Mutating a nanobody against a BolA domain protein

The target is a BolA domain protein from leotiomyceta: MSEPSGVSAEGLKVKITDLLNASYVEIEDMSGGCGQAFSAVIVSPQFEKKTTLARHRLVNGALKTEIAAIHAWTPKCYTPEQWQKQKEDGKEAVAPGKNTTGEVVDGTSA

The starting nanobody, numbered sequentially along its chain: EVQLVESGGGVVQPGGSLRLSCAASGFTFSLADMYWYRQAAGIERELIASIMRGGVTNYVDSVKGRFTISRDNSENTMYLQMNSLRAEDTGLYYCASLPIDVLDEDGNLVDYWGQGTLVTVSS

Backbone model:
Amino acid sequence: MSEPSGVSAEGLKVKITDLLNASYVEIEDMSGGCGQAFSAVIVSPQFEKKTTLARHRLVNGALKTEIAAIHAWTPKCYTPEQWQKQKEDGKEAVAPGKNTTGEVVDGTSA
Amino acid sequence: EVQLVESGGGVVQPGGSLRLSCAASGFTFSLADMYWYRQAAGIERELIASIMRGGVTNYVDSVKGRFTISRDNSENTMYLQMNSLRAEDTGLYYCASLPIDVLDEDGNLVDYWGQGTLVTVSS
């Protein structure tokens, strides 16, 4: 199961920073290093005035090739203002993939 | 010819439950991220829950603990189980998707939406 994608956290971080003019990017490989599942925190002014779905469209559009090659992709998209507010509220998100409030819970039951 | 068809809406008393379904076609469902939005009268649509292709879910605070999003990739269907319904949950509920394998003429991703299913919570 190792190396089936050719996609790395470092490669994603570089591409996201460049294409989305991101001021902060944090990427975690959730597949134990197999490059098949990633979680991301992305901070960019390009997300301003956009809904969650529109932010995901912007991110996924920039990374179409990479996302098509992997099993799972979970971005959390913030404007710089939203990111700063999160930090000031004292409920700063932990590293990607460690805030489990939104993890798969009952995703297999009818 | 992407289609998203919501069902399961209806009238229910406060504290009641409903289960919404979104049947999808025209794209590879297992590779798509799926979303539930709702729209109350006079208000812009709001995201209430999402489920990514890998099964990771997210909810807005107002529905956490009451709503459960799920998907069945073998039936190309997403679900929303809504418990402990309140009057403020009244609205038109939309299924939305961002398929990675359906592009417009210019090669851009396009989001798709259903027609909505009405949920009315009234005493």
């Amino acid at each position: 199961m190792s190396e089936p994608s050719g996609v790395s956290a470092e490669g994603l971080k570089v591409k996201i920073t460049d294409l989305l003019n991101a001021s902060y990017v944090e990427i975690e490989d959730m597949s134990g290093g197999c490059g098949q599942a990633f979680s991301a925190v992305i901070v960019s002014p390009q997300f301003e005035k956009k809904t969650t779905l529109a932010r995901h469209r912007l991110v996924n559009g920039a990374l179409k090739t990479e996302i098509a090659a992997i099993h799972a992709w979970t971005p959390k998209c913030y404007t710089p203002e939203q990111w700063q507010k999160q930090k000031e509220d004292g409920k700063e998100a932990v590293a990607p993939g460690k805030n489990t409030t939104g993890e798969v819970v009952d995703g297999t039951s009818a | 010819e992407v289609q998203l068809v919501e069902s399961g809406g209806g009238v229910v008393q406060p504290g009641g439950s409903l289960r919404l379904s979104c049947a999808a076609s025209g794209f590879t469902f297992s590779l798509a991220d799926m979303y539930w939005y709702r729209q109350a009268a006079g208000i812009e649509r709001e995201l209430i829950a999402s489920i990514m292709r890998g099964g990771v879910t997210n909810y807005v605070d107002s529905v956490k603990g009451r709503f459960t999003i799920s998907r069945d990739n073998s039936e190309n269907t997403m679900y929303l189980q809504m418990n402990s319904l309140r009057a403020e949950d009244t609205g038109l509920y939309y299924c939305a998707s961002l398929p990675i394998d359906v592009l417009d003429e210019d090669g851009n991703l396009v989001d798709y939406w259903g027609q909505g299913t009405l949920v009315t919570v009234s005493s």

Every structure and outcome here comes from prediction, and none has been measured.

How does Gly54Ser/Leu98Ala/Leu103Trp compare with the starting design? In the binder's CDR3 loop, Leu98 rests against target His56 and Arg57, and Leu103 grazes target Lys64. Gly54, in CDR2, brushes target His71 and Ala72.

Result: The mutant greatly underperforms in silico, with no reliable binding pose. Alanine may leave a gap against the target helix, though any of the three mutations could contribute.

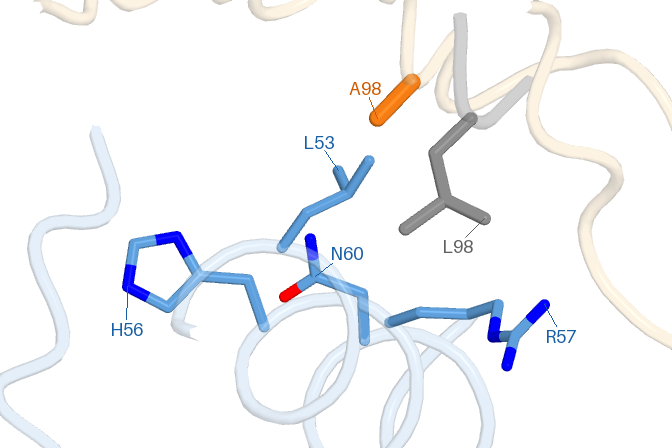
Leu98Ala beside target Leu53, His56, Arg57 and Asn60, with the old side chain gray, the new one orange and target residues blue. These views use one predicted model apiece and draw its polar contacts as dashes; some don't hold up in repeat predictions, and the text doesn't count them.

What does Met52His/Thr57Phe/Asp111Trp do? In CDR2, Met52 touches target His56 and Thr74, while Thr57 has no lasting partner. In CDR3, Asp111 meets target Leu53 and forms a salt bridge with target Arg57.

Result: It is predicted to be very harmful, and no credible complex emerges. Losing the charge pair is one plausible cause.

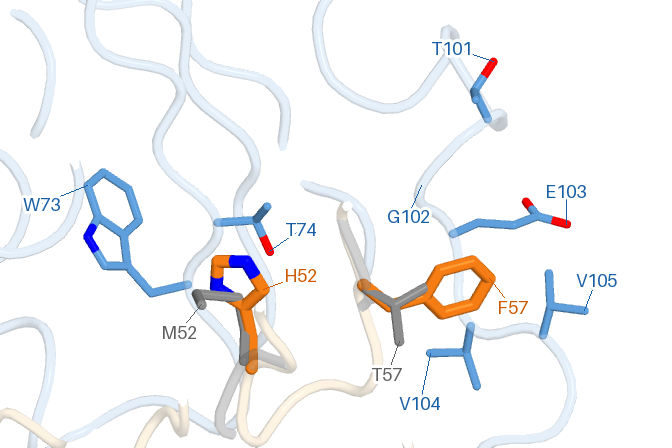
Thr57Phe and Met52His, overlaid on the earlier pose, near target Trp73, Thr74 and Glu103.

How does Met52Thr/Ala96Leu/Leu109Ser fare? Besides Met52, this changes two CDR3 residues: Ala96, which skims target Leu53, and Leu109, which lies along target Asn60, Gly61 and Lys64.

Result: It underperforms badly in silico and cannot be placed with confidence. Short polar side chains at binder positions 52 and 109 probably cover less of the helix.

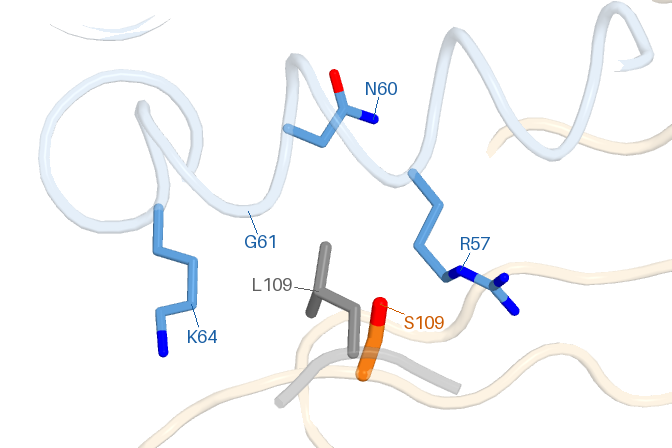
Leu109Ser, overlaid on the earlier pose, with target Arg57, Asn60, Gly61 and Lys64.

What about Asn58Ile, at a CDR2 position with no consistent target contact?

Result: The mutation is predicted to be harmful. The binder docks differently, with the isoleucine against target Ile67 and Trp73, suggesting that the added hydrophobic surface draws it into a poorer arrangement.

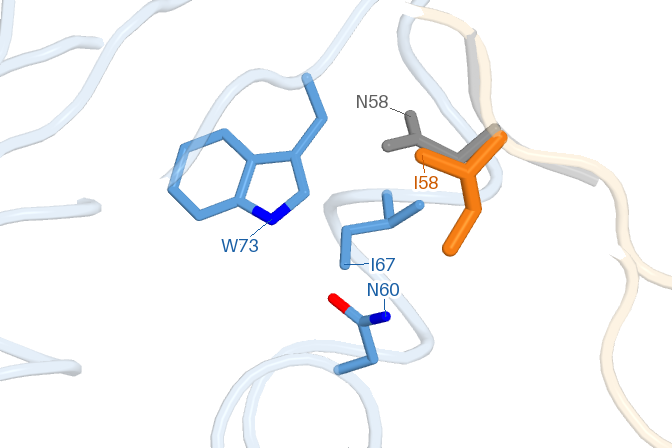
Asn58Ile with target Asn60, Ile67 and Trp73, the old binder superposed on the new pose.

What happens when Leu98Phe alone replaces the binder leucine lying against target His56 and Arg57?

Result: The mutant underperforms by a wide margin in silico, leaving no dependable pose. Both residues are hydrophobic, so the ring's size or shape is the likely problem.

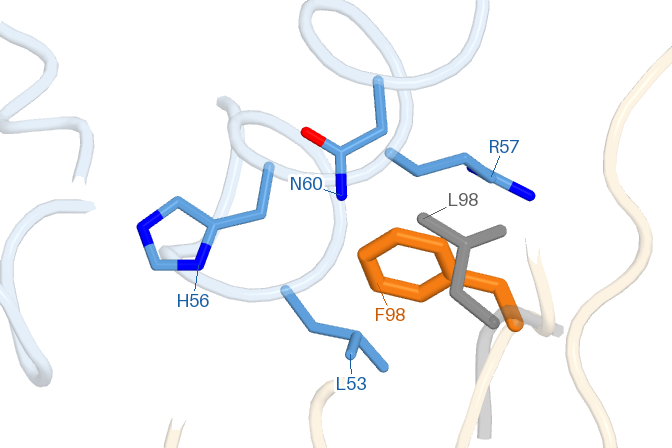
Leu98Phe with target Leu53, His56, Arg57 and Asn60.

How does Gly55Ile/Thr57Tyr/Leu98Phe behave? It combines that mutation with two at CDR2 positions lacking steady target contacts.

Result: It is predicted to be very harmful, with the docking again uncertain. Phenylalanine alone could account for this, and the starting design remains the current lead.

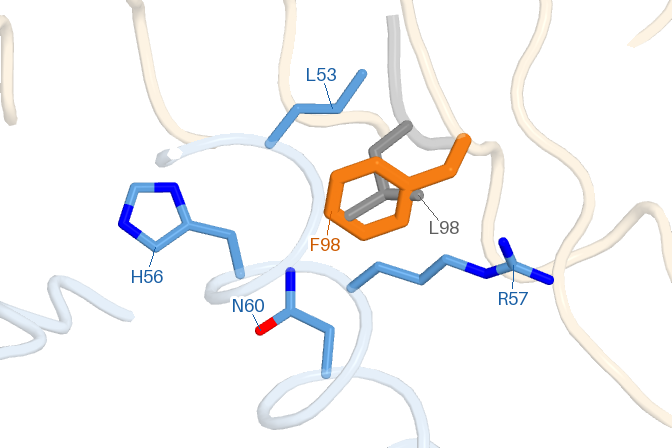
The Leu98Phe site of this mutant, with target Leu53, His56, Arg57 and Asn60.

What comes of Gly54Ser/Val56Ile/Val102Asp? In CDR2, Gly54 lightly touches target His71 and Ala72, and Val56 leans on target Thr74. Val102, in CDR3, has no regular partner.

Result: The mutant outperforms the starting design in silico and becomes the current lead, so all three mutations carry forward. The pose shifts: binder Ser54 settles on target Ala72, which binder Arg53 no longer packs against, and Ile56 only grazes target Thr74. Binder Asp111 gains packing against target Arg57, while Asp102 finds no steady partner. Serine may fit the target strand more closely than glycine, but no single mutation can be credited.

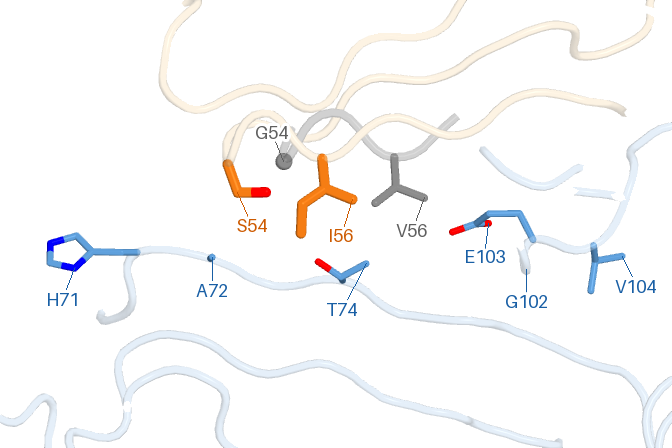
Val56Ile and Gly54Ser near target His71, Ala72, Thr74 and Glu103.

What is the effect of Asp111Phe? In the current lead, this aspartate packs against target Leu53 and Arg57 and pairs with the arginine's charge.

Result: The mutation is predicted to be severely harmful, and no trustworthy pose remains. Phenylalanine cannot form a salt bridge and, like the earlier tryptophan, may also crowd the site.

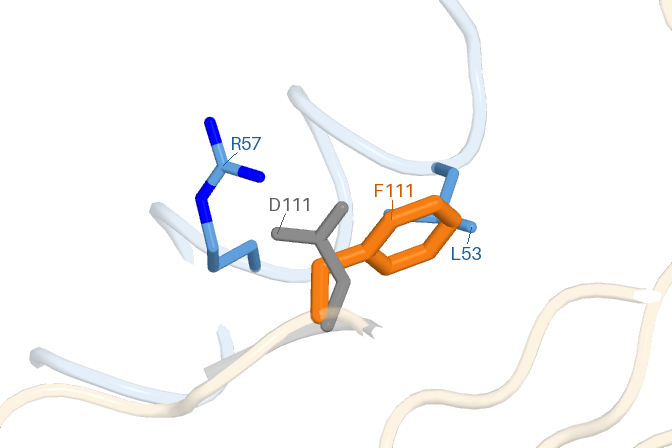
Asp111Phe, overlaid on the earlier pose, with target Leu53 and Arg57.

How does Met52Val/Tyr59Ile/Ile100Asn compare? Binder Met52 now contacts target His56, CDR3 residue Ile100 meets target Ile67, and CDR2 residue Tyr59 has no stable contact.

Result: It strongly underperforms in silico, without a convincing complex. Valine may not reach the histidine, and polar asparagine seems a poor partner for isoleucine.

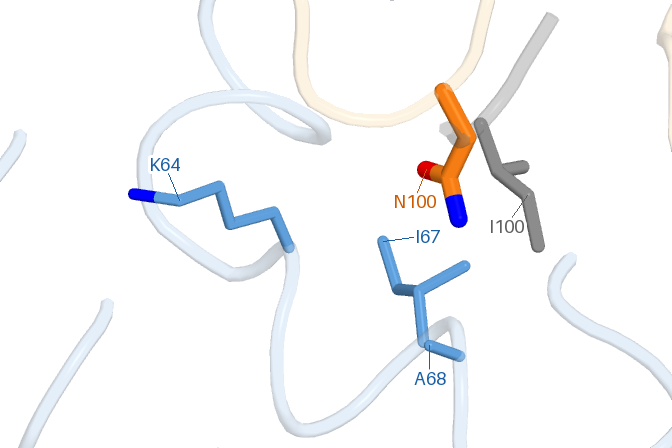
Ile100Asn, overlaid on the earlier pose, with target Lys64, Ile67 and Ala68.

What does Arg53Thr do? This CDR2 arginine hydrogen-bonds to the backbone of target Ile67 and Ile70.

Result: It is predicted to be highly harmful, and the binder's placement becomes unreliable. Threonine is probably too short to reach the backbone carbonyls near the end of the helix.

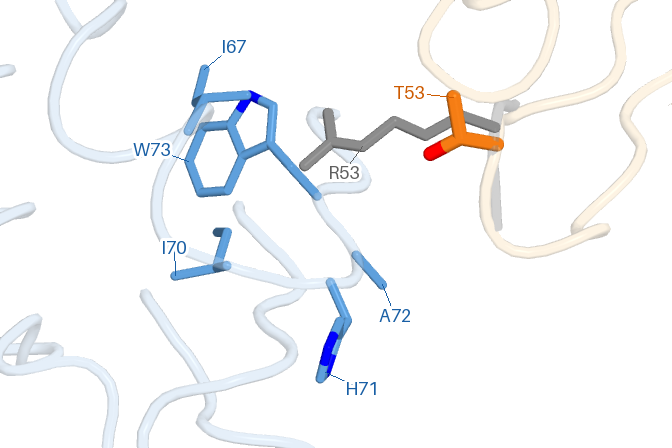
Arg53Thr, overlaid on the earlier pose, near target Ile67, Ile70 and His71.

What about Asn58Glu/Ile100Leu/Leu109Ile? In the current lead, Asn58 touches target Glu103, Ile100 touches target Ile67, and Leu109 covers target Asn60 and Gly61.

Result: The mutant underperforms heavily in silico. In a shifted pose, binder Glu58 forms a salt bridge with target Lys76, Leu100 meets target Ile67 and Ala68, and Ile109 adds contact with target Arg57, against which binder Asp111 stops packing. These mostly added contacts do not explain so large a decline.

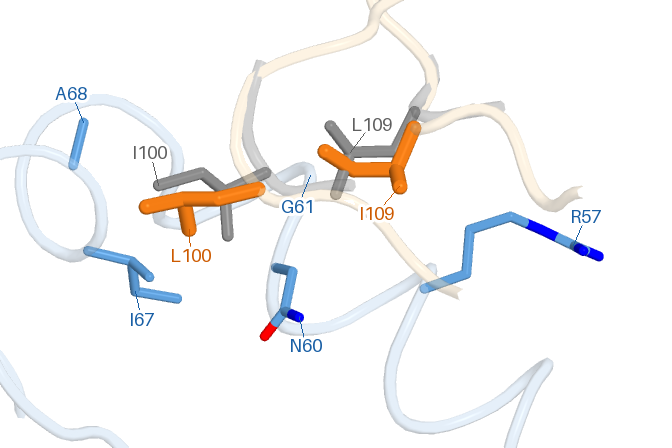
Leu109Ile and Ile100Leu with target Arg57, Asn60, Gly61, Ile67 and Ala68.

How does Arg53Leu/Asn58His/Ile100Leu fare? The original residues engage, respectively, the target backbone, target Glu103 and target Ile67.

Result: The combination is predicted to be very harmful and yields no clear binding mode. Leucine's inability to make the arginine's hydrogen bonds is a likely contributor.

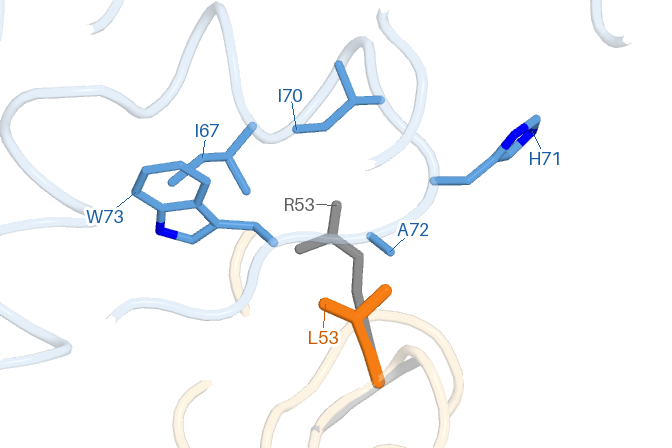
Arg53Leu, overlaid on the earlier pose, near target Ile67, Ile70 and His71.

What follows from Asn58Pro/Tyr59Phe/Leu98Pro? Binder Asn58 sits against target Glu103 and Leu98 against target His56 and Arg57, while Tyr59 lacks a steady partner.

Result: In silico it underperforms sharply, with no reliable pose. Proline restricts the backbone and removes an amide hydrogen, so either one could distort its loop.

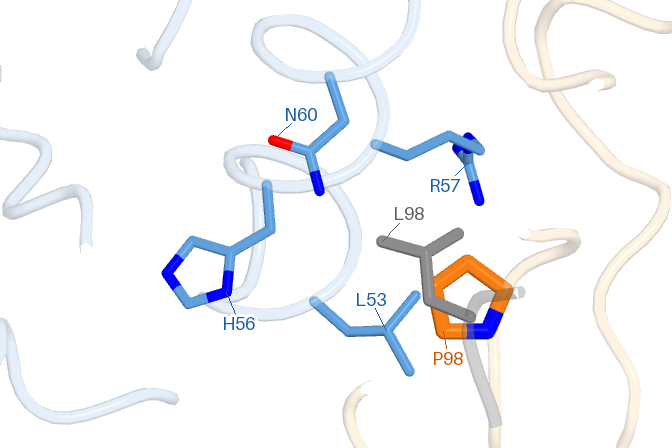
Leu98Pro, overlaid on the earlier pose, near target His56 and Arg57.

What does Tyr35Leu/Arg53Tyr/Ile100Leu change? In CDR1, Tyr35 rests on target Leu53 and His56 and hydrogen-bonds to the histidine. Binder Arg53 and Ile100 both engage target Ile67.

Result: It is predicted to be severely harmful, and the docking is unresolved. Removing hydrogen-bond partners at two sites may be responsible.

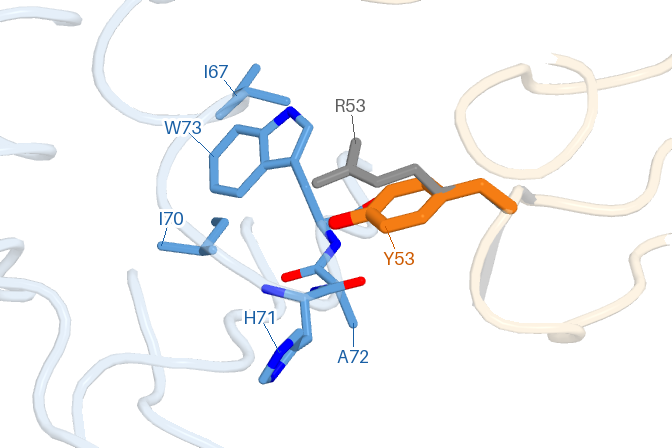
Arg53Tyr, overlaid on the earlier pose, near target Ile67, Ile70 and His71.

How does Asn58Glu/Leu98Glu/Leu109Gln perform? Binder Asn58 touches target Glu103, and the two leucines lie along the target helix between His56 and Gly61.

Result: The mutant greatly underperforms in silico, giving no credible complex. Burying charged or polar groups in place of leucines probably costs them favorable interactions with water.

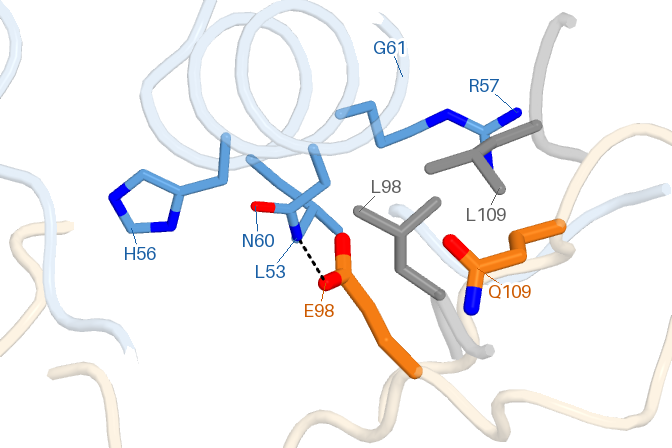
Leu98Glu and Leu109Gln near target His56, Arg57, Asn60 and Gly61.

What does Arg53Leu do on its own, replacing the side chain bonded to the backbone of target Ile67 and Ile70?

Result: It is predicted to be very harmful. The pose shifts and the leucine merely brushes target His71. Binder Tyr37 loses a hydrogen bond to target Thr51, and Asp111 its packing against target Arg57. Together with the threonine mutant, this suggests the position needs both reach and hydrogen-bond donors.

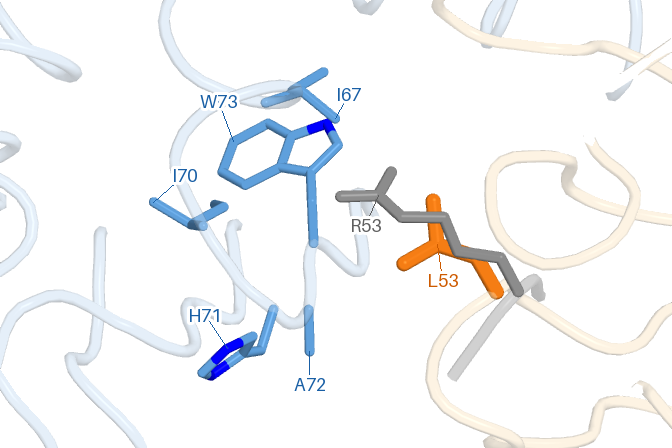
Arg53Leu with target Ile67, Ile70, His71, Ala72 and Trp73.

What about Met52Lys/Asn58Asp/Asp101Asn? Binder Met52 contacts target His56, Asn58 contacts target Glu103, and CDR3 residue Asp101 has no lasting partner.

Result: It underperforms badly in silico and has no dependable pose. Possible causes include a buried lysine charge and repulsion between the new aspartate and target Glu103.

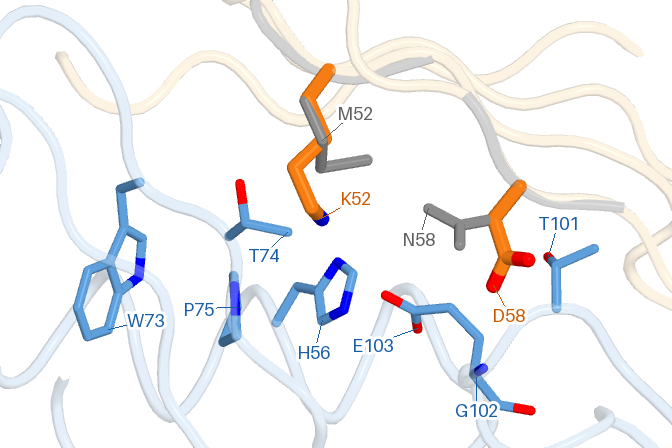
Met52Lys and Asn58Asp, overlaid on the earlier pose, near target His56, Thr74 and Glu103.

What is the effect of Asn108Asp, at a CDR3 position with no consistent target contact?

Result: The mutant far outperforms the current lead in silico and replaces it. The aspartate has no steady partner either. Binder Tyr37 loses its bond to target Thr51, and Asp111 stops packing against target Arg57 but keeps the salt bridge. The contacts do not explain the gain; longer-range attraction to target Arg57 and Lys64 or a steadier loop might.

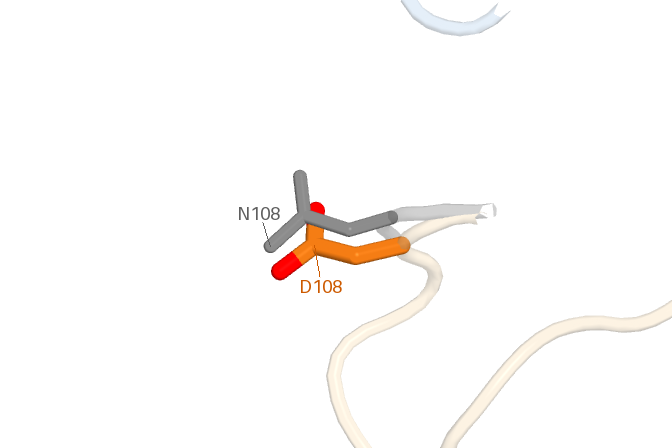
Asn108Asp, with no target residue close enough to be drawn.

The best design overall is Gly54Ser/Val56Ile/Val102Asp/Asn108Asp, which greatly outperforms the start in silico and has a confidently predicted interface: EVQLVESGGGVVQPGGSLRLSCAASGFTFSLADMYWYRQAAGIERELIASIMRSGITNYVDSVKGRFTISRDNSENTMYLQMNSLRAEDTGLYYCASLPIDDLDEDGDLVDYWGQGTLVTVSS

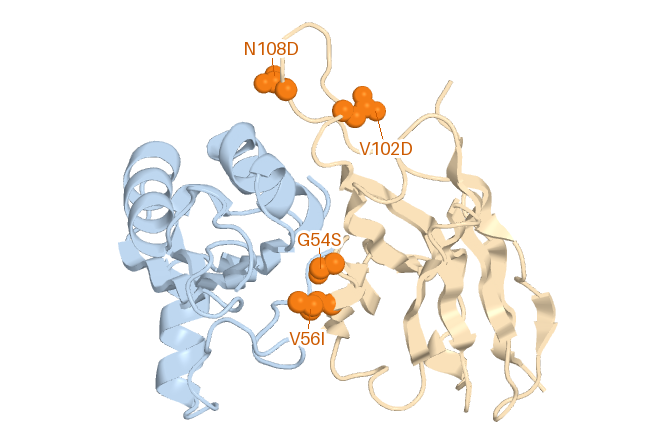
The whole final complex, with the target pale blue, the binder pale orange and side chains that differ from the start as orange spheres.

Against this target, the predictions favor a binder that covers the helical face from Thr52 to Ile67 with closely fitting, largely hydrophobic side chains. Binder Leu98, Ile100 and Leu109 do this alongside Tyr35, Met52 and framework Leu47, although only Leu98 is tested alone. Two polar anchors appear important: a long hydrogen-bond donor, binder Arg53, for the backbone of target Ile67 and Ile70, and a small acid, binder Asp111, for target Arg57. Binder Tyr35 adds a hydrogen bond to target His56, and framework Tyr37 bonds to target Leu53 and Asp106.

The predictions favor keeping that core and changing its margins, with aspartate at binder position 108 and, as a group, Ser54, Ile56 and Asp102. They disfavor aromatic rings at binder positions 98 and 111, replacement of Arg53, isoleucine at 58, and combinations that shrink the packing residues or make them polar.